A protein surface that mixes oily and charged side chains poses an awkward chemical problem: a binder must cover the oily parts without leaving buried charges unpaired. This site, on an ArsR/SmtB family transcription factor from Microbacteriaceae, spreads such a mixture across helices and an N-terminal loop.

Target: MVERIELTDEQMDRIFHALSQSTRRDMLRRTLEGERSVSELAREYDMSFAAVHKHVSVLERAELVVKRVAGRERRIRANPDMIARTRTLLAQYEAMWRARIARLDELLAEEPNPSDSNAPA

Starting nanobody (VHH): EVQLVESGGGVVQPGGSLRLSCAASGFTLSKYVMYWYRQAAGIERELIAAIMISGSALYVDSVKGRFTISRDNSENTMYLQMNSLRAEDTGLYYCARAGGDDIFFLFLEDDIWGQGTLVTVSS

This is the structural model for those sequences.
């Protein structure tokens, strides 16, 4: 059975909060390209382990990354399926905006303005 | 060389059905999120369906319940089964492979595209 995936308001809030900072968006990009440990991310951004852990926790709460335990370290990987859910949600919003624009065009056409513009070329 | 080739478009009556195919070469389809887009005359391409790496499907409301996205990993092919077709479904249908690193724009710039297959639903 094909699962229809909807996001709750709470899930959407977490996703938008997670994506609101450029550092977290870049972490998502890097961890989509390949797994990273916290220490690798700390070196890549020249920031403390605590600061990286806070960013990763925000991403994880939004389900935009997953952690995999490998021995004593945690490997962080972007969740491409949640990225797809986010892209599809945005596509749905775009479709809703198009429908509202089309309805506005219909309302404007109900009383067509008979103004003739005979501006010379 | 990475390629996507769509097929299966055609002319169909309202209420009819079509099955589109997207044959992938140069990469393993199941390792990527795959999308279906459509483009009606005069508007931008719009995403309508996705199949996630997990195999779960996503749909926009306008096609929900009428269209089914699927893939056959042994054939390296994705499908779009379109039922209960309507005049507004008329357009050029594209499959796309999600880009690996373009989360920041949520756009199609890094996506790989096919050439499209035309679906016409005659009213």
């Amino acid at each position: 059975m094909v699962e229809r995936i909807e996001l709750t308001d709470e899930q959407m809030d977490r996703i938008f909060h997670a994506l609101s900072q450029s550092t977290r968006r870049d972490m998502l990009r890097r961890t989509l390209e390949g797994e990273r440990s916290v220490s690798e991310l700390a070196r890549e951004y020249d920031m403390s382990f605590a600061a990286v852990h806070k960013h990763v926790s925000v991403l994880e709460r939004a389900e935009l990354v997953v952690k995999r335990v490998a021995g004593r370290e945690r490997r962080i990987r972007a969740n491409p399926d949640m990225i797809a859910r986010t892209r599809t949600l945005l596509a749905q919003y775009e479709a809703m905006w198009r429908a509202r624009i089309a309805r506005l065009d219909e309302l404007l056409a109900e009383e067509p303005n008979p103004s003739d513009s005979n501006a010379p070329a | 060389e990475v390629q996507l080739v769509e097929s299966g478009g055609g002319v169909v009556q309202p209420g009819g059905s079509l099955r589109l195919s997207c044959a992938a070469s140069g990469f393993t389809l199941s390792k990527y999120v795959m999308y279906w887009y459509r483009q009606a005359a005069g508007i931008e391409r719009e995403l309508i369906a996705a199949i996630m790496i997990s195999g779960s499907a996503l749909y926009v409301d306008s096609v929900k319940g009428r269209f089914t996205i699927s893939r056959d990993n042994s054939e390296n092919t994705m499908y779009l089964q379109m039922n209960s077709l309507r005049a507004e479904d008329t357009g050029l249908y594209y499959c796309a492979r999600a880009g690996g690193d373009d989360i920041f724009f949520l756009f199609l710039e890094d996506d790989i595209w096919g050439q499209g297959t035309l679906v016409t639903v005659s009213s």

All structures and binding outcomes here are computed, not measured. Numbering runs sequentially along each chain rather than by an antibody scheme, and residues are the binder's unless marked as the target's. Each round is compared with the template, the best design so far.

## Round 1: positions 53 and 98

Problem: The starting design has no reliable pose, so its contacts are unknown. What do I53->L in CDR2 and A98->T in CDR3 do?

Solution: The pair is predicted to be harmful. The variant also lacks a dependable pose, so contacts cannot explain why.

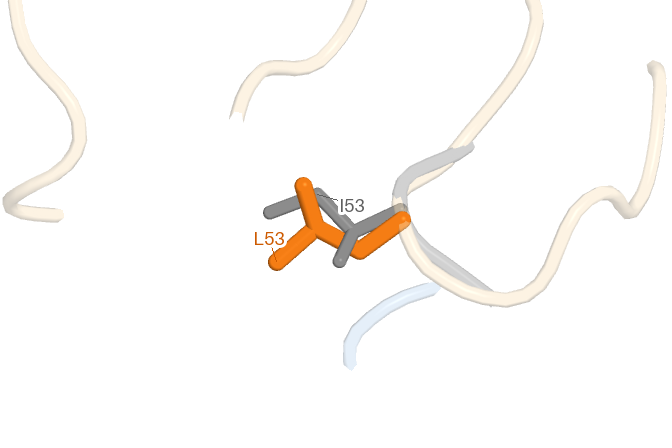
I53->L, with the old side chain gray and the new one orange; target residues, blue in close-ups, are too distant to appear. Here and below, any dashes link polar atoms that lie close in one sampled model; some don't hold up in repeat predictions, and the text doesn't count them.

## Round 2: position 52

Problem: M52 in CDR2 likewise has no known partners. How does M52->L fare?

Solution: This change is predicted to be helpful and enters the template. A pose emerges, with L52 against target D81 and R85. Branched and less flexible than methionine, leucine may fit their carbon stems better.

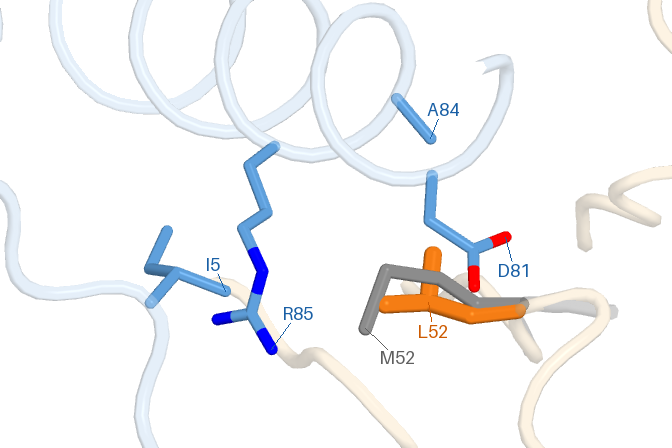
M52->L beside target I5, D81, A84 and R85.

## Round 3: positions 52 and 107

Problem: L52 rests on target D81 and R85, while F107 in CDR3 has no consistent partner. What about L52->K with F107->W?

Solution: Together they are predicted to be very harmful, and the pose becomes uncertain. Lysine's positive charge near target R85 is a plausible cause, though the tryptophan may contribute.

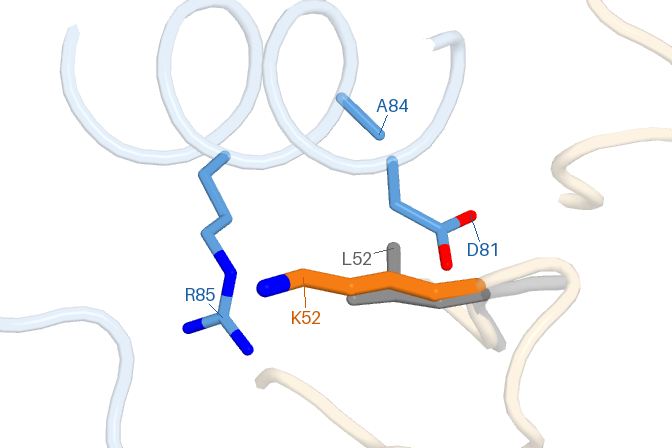
L52->K overlaid on the earlier pose, with target D81, A84 and R85.

## Round 4: position 107

Problem: F107 makes no lasting target contact. Does adding a hydroxyl through F107->Y matter?

Solution: The change is predicted to be harmless but brings no gain, so F107 stays. Tyrosine finds no partner either, which may explain the tie, although D111 loses a salt bridge to target R87.

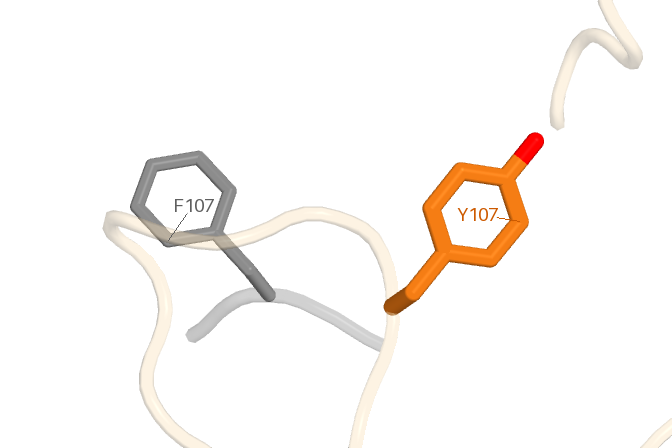
F107->Y, with no target residue near enough to draw.

## Round 5: positions 33 and 53

Problem: V33 in CDR1 touches target P80 and A84. I53 touches target P80 and has a backbone hydrogen bond to target D81. What follows from V33->P and I53->T?

Solution: The combination is predicted to be helpful, and both carry forward. P33 keeps valine's contacts. T53 retains the backbone bond and adds packing and another hydrogen bond to target D81, while S56 gains one to target E3. Threonine's hydroxyl probably suits the carboxylate, and proline may stiffen its loop, but neither is tested alone.

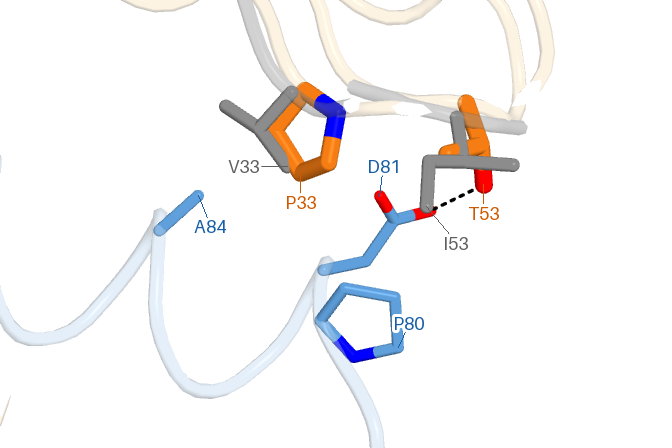
V33->P and I53->T with target P80, D81 and A84.

## Round 6: positions 98 and 104

Problem: Neither A98 nor F104 in CDR3 steadily touches the target. How do A98->H and F104->D fare?

Solution: They are predicted to be harmful. H98 reaches target R87, but the binder shifts, losing Y37's hydrogen bond to that arginine and Y59's contact with target V2. D104 finds no partner. The losses may outweigh the new contact.

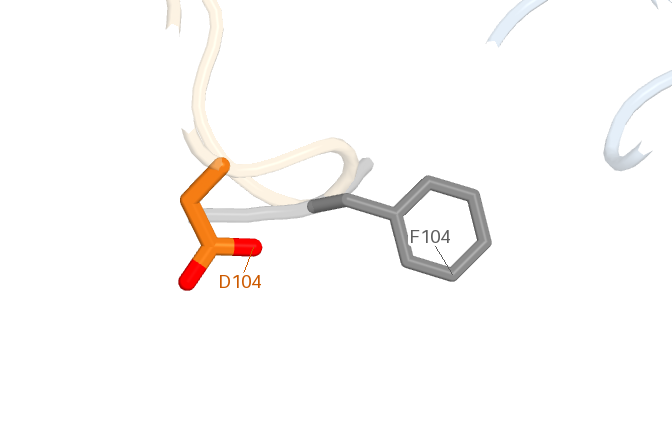
F104->D, with no target residue within drawing range.

## Round 7: positions 35 and 99

Problem: Y35 in CDR1 lies against target A84 and R87, and G99 in CDR3 has no regular contact. What do Y35->R and G99->P do?

Solution: This pair is predicted to be strongly harmful, leaving no trustworthy pose. Arginine may repel target R87, or proline may force the loop out of shape.

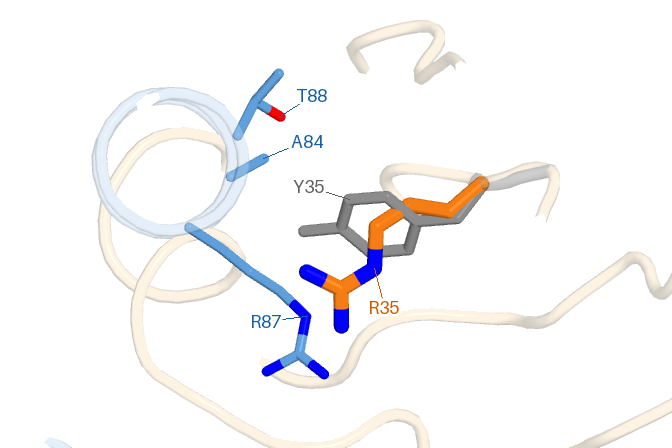
Y35->R overlaid on the earlier pose, with target A84, R87 and T88.

## Round 8: positions 54 and 98

Problem: S54 in CDR2 has a backbone hydrogen bond to target D81, while A98 still lacks a partner. What about S54->R with A98->H?

Solution: Predicted to be helpful, the pair joins the template. R54 keeps the backbone bond and forms salt bridges with target E3 and D81, which probably offset its closeness to the positive target R85. H98 again meets target R87, and Y37 again loses its bond there. I103 and F104 gain contacts with target T86 and L19, respectively.

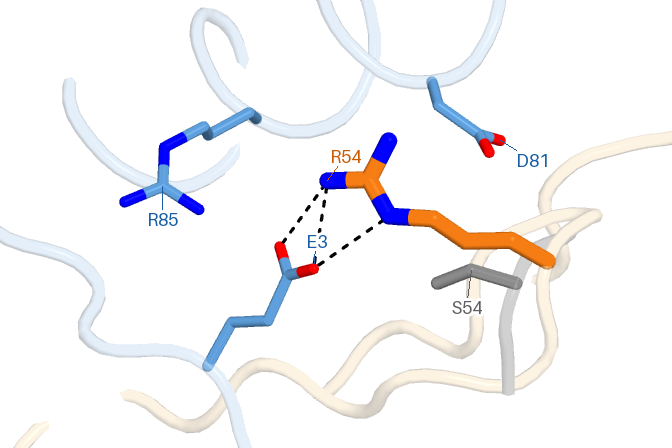
S54->R among target E3, D81 and R85.

## Round 9: positions 54, 101 and 104

Problem: R54 pairs with target E3 and D81, D101 in CDR3 pairs with target R87, and F104 touches target L19 and R25. What happens with R54->S, D101->G and F104->D?

Solution: The trio is predicted to be harmful. Those salt bridges vanish, G101 only grazes the target, and D104 has no stable contact. The pose moves, bringing V60 to target A91 but breaking A57's backbone bonds to target M1 and E3. Losing the arginine or the aromatic ring may be responsible.

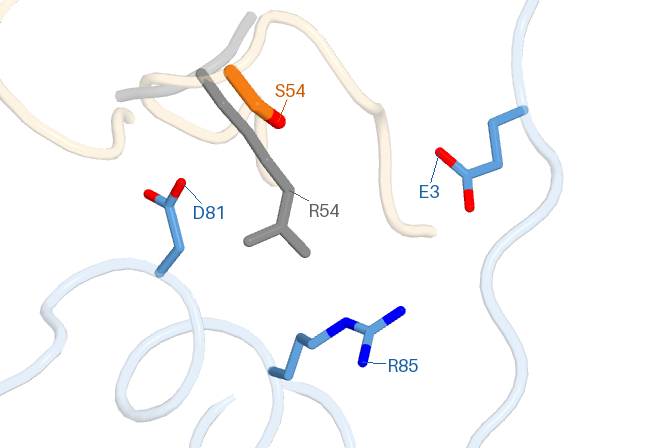
R54->S beside target E3, D81 and R85.

## Round 10: positions 52, 102 and 105

Problem: L52 sits on target D81. In CDR3, D102 leans on target R25, which F105 just brushes. How do L52->A, D102->P and F105->L fare?

Solution: These changes are predicted to be very harmful, and no reliable pose remains. Alanine may be too small to replace leucine, or proline may distort CDR3.

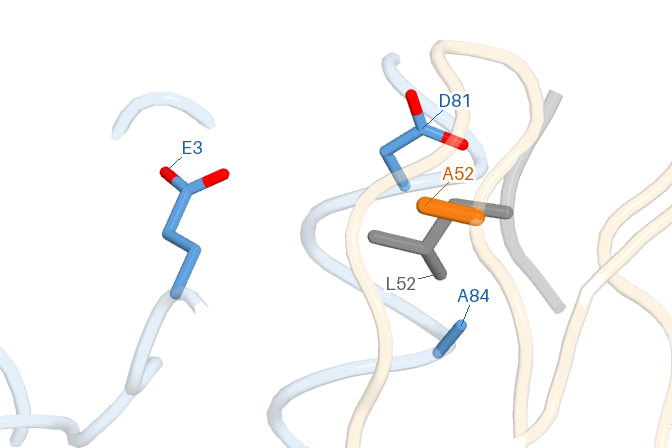
L52->A with target E3, D81 and A84.

## Round 11: positions 33 and 54

Problem: P33 covers target P80 and A84, and R54 bridges target E3 and D81. What do P33->D and R54->N bring?

Solution: Together they are predicted to be severely harmful, and the binder cannot be placed with confidence. Aspartate would put a charge on a nonpolar patch, while neutral asparagine cannot form salt bridges, so either could be the cause.

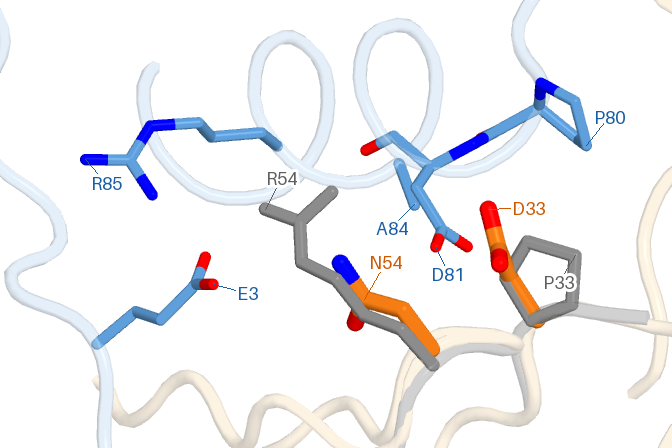
P33->D and R54->N overlaid on the earlier pose, with target E3, P80, D81, A84 and R85.

## Round 12: positions 33 and 101

Problem: With P33 against target P80 and A84, and D101 paired with target R87, what about P33->W and D101->V?

Solution: The combination is predicted to be very harmful. No convincing pose forms, perhaps because tryptophan is too bulky for proline's place, though valine's role is unresolved.

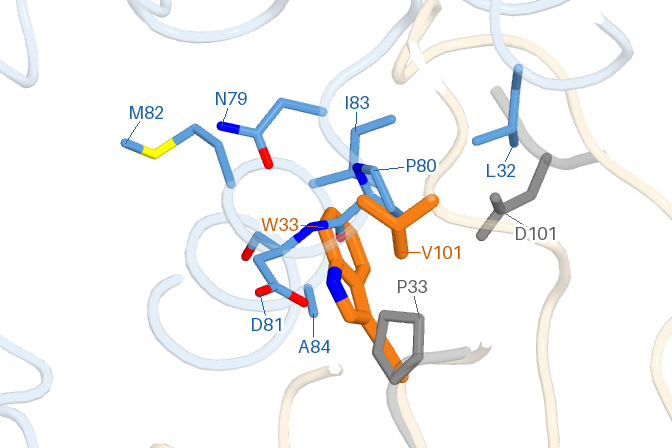
P33->W and D101->V overlaid on the earlier pose, with target residues including L32, P80, I83 and A84.

## Round 13: positions 33, 57 and 102

Problem: P33 touches target P80 and A84, A57 in CDR2 bonds backbone to backbone with target M1 and E3, and D102 touches target R25. What follows from P33->V, A57->V and D102->E?

Solution: The set is predicted to be strongly harmful, with no dependable pose. An earlier template holds a pose with V33, so suspicion leans toward V57, whose branching might crowd the backbone pairing.

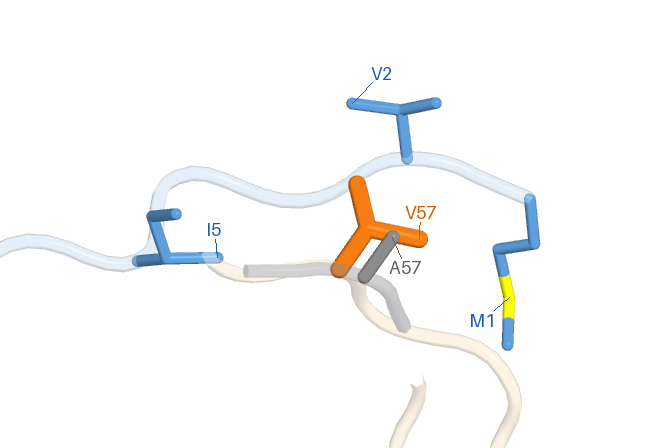
A57->V beside target M1, V2 and I5.

## Round 14: positions 55 and 98

Problem: G55 in CDR2 skims target M1, and H98 rests on target R87. How do G55->Y and H98->Y fare?

Solution: The two tyrosines are predicted to be harmful together. Y55 has no steady partner, and Y98 meets target L32 in a shifted pose. Y37 regains its bond to target R87, among other gains, but L47 leaves that arginine and R54 loses both salt bridges, probably a poor trade.

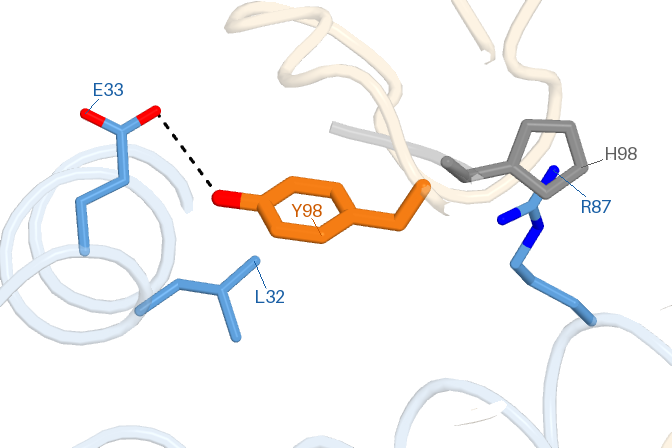
H98->Y with target L32, E33 and R87.

## Round 15: positions 101 to 103

Problem: D101 forms a salt bridge with target R87, D102 touches target R25, and I103 contacts target L19 and T86. What do D101->G, D102->S and I103->L do?

Solution: The trio is predicted to be helpful and is kept. G101 and S102 only brush target R29 and R87, respectively. L103 settles against target L19 and I83, and V60 reaches target A91. Better nonpolar packing or a more flexible loop may repay the lost salt bridge, but no single change can be credited.

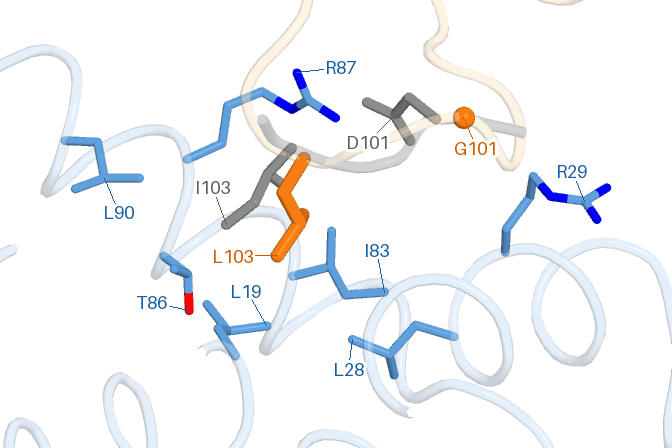
I103->L and D101->G with target residues including L19, R29, I83, T86 and R87.

## What this target wants

The best design comes from round 15 and carries M52->L, V33->P, I53->T, S54->R, A98->H, D101->G, D102->S and I103->L. It is predicted to be far better than the start, with moderate confidence in its interface.

Final nanobody: EVQLVESGGGVVQPGGSLRLSCAASGFTLSKYPMYWYRQAAGIERELIAAILTRGSALYVDSVKGRFTISRDNSENTMYLQMNSLRAEDTGLYYCARHGGGSLFFLFLEDDIWGQGTLVTVSS

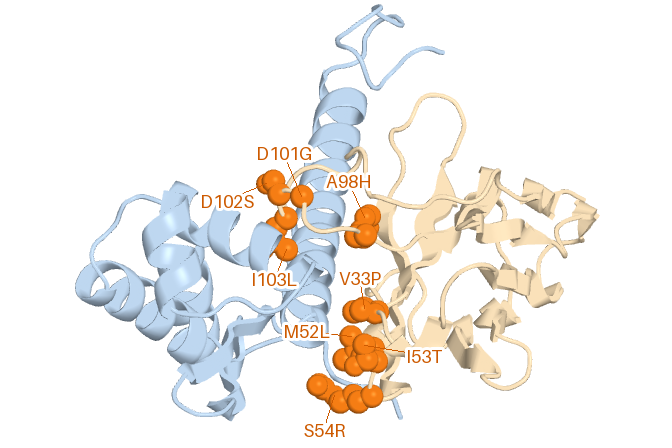
The final complex, with the target pale blue, the binder pale orange and side chains that differ from the start as orange spheres.

The predictions favor a CDR2 built around target D81: leucine at 52 for packing, a hydrogen-bonding threonine at 53, and arginine at 54, which also reaches target E3. Only leucine's benefit is isolated. A small A57 pairs with the target's N-terminal backbone, supported by packing from L58 and Y59.

On the helices, they favor compact, nonpolar P33 over target P80 and A84, the rings of Y35 and H98 against target R87, and hydrophobic L103 and F104 across target L19, I83, R25 and L90. Framework residues L47, V60 and D61 extend the interface toward target A91 and Q92.

The predictions disfavor combinations that put charge or bulk at 33, positive charge at 35, lysine or alanine at 52, branching at 57, or aspartate at 104. Every variant that gives up R54's salt bridges fares worse, whereas the bridge from 101 appears dispensable when its neighbors change too.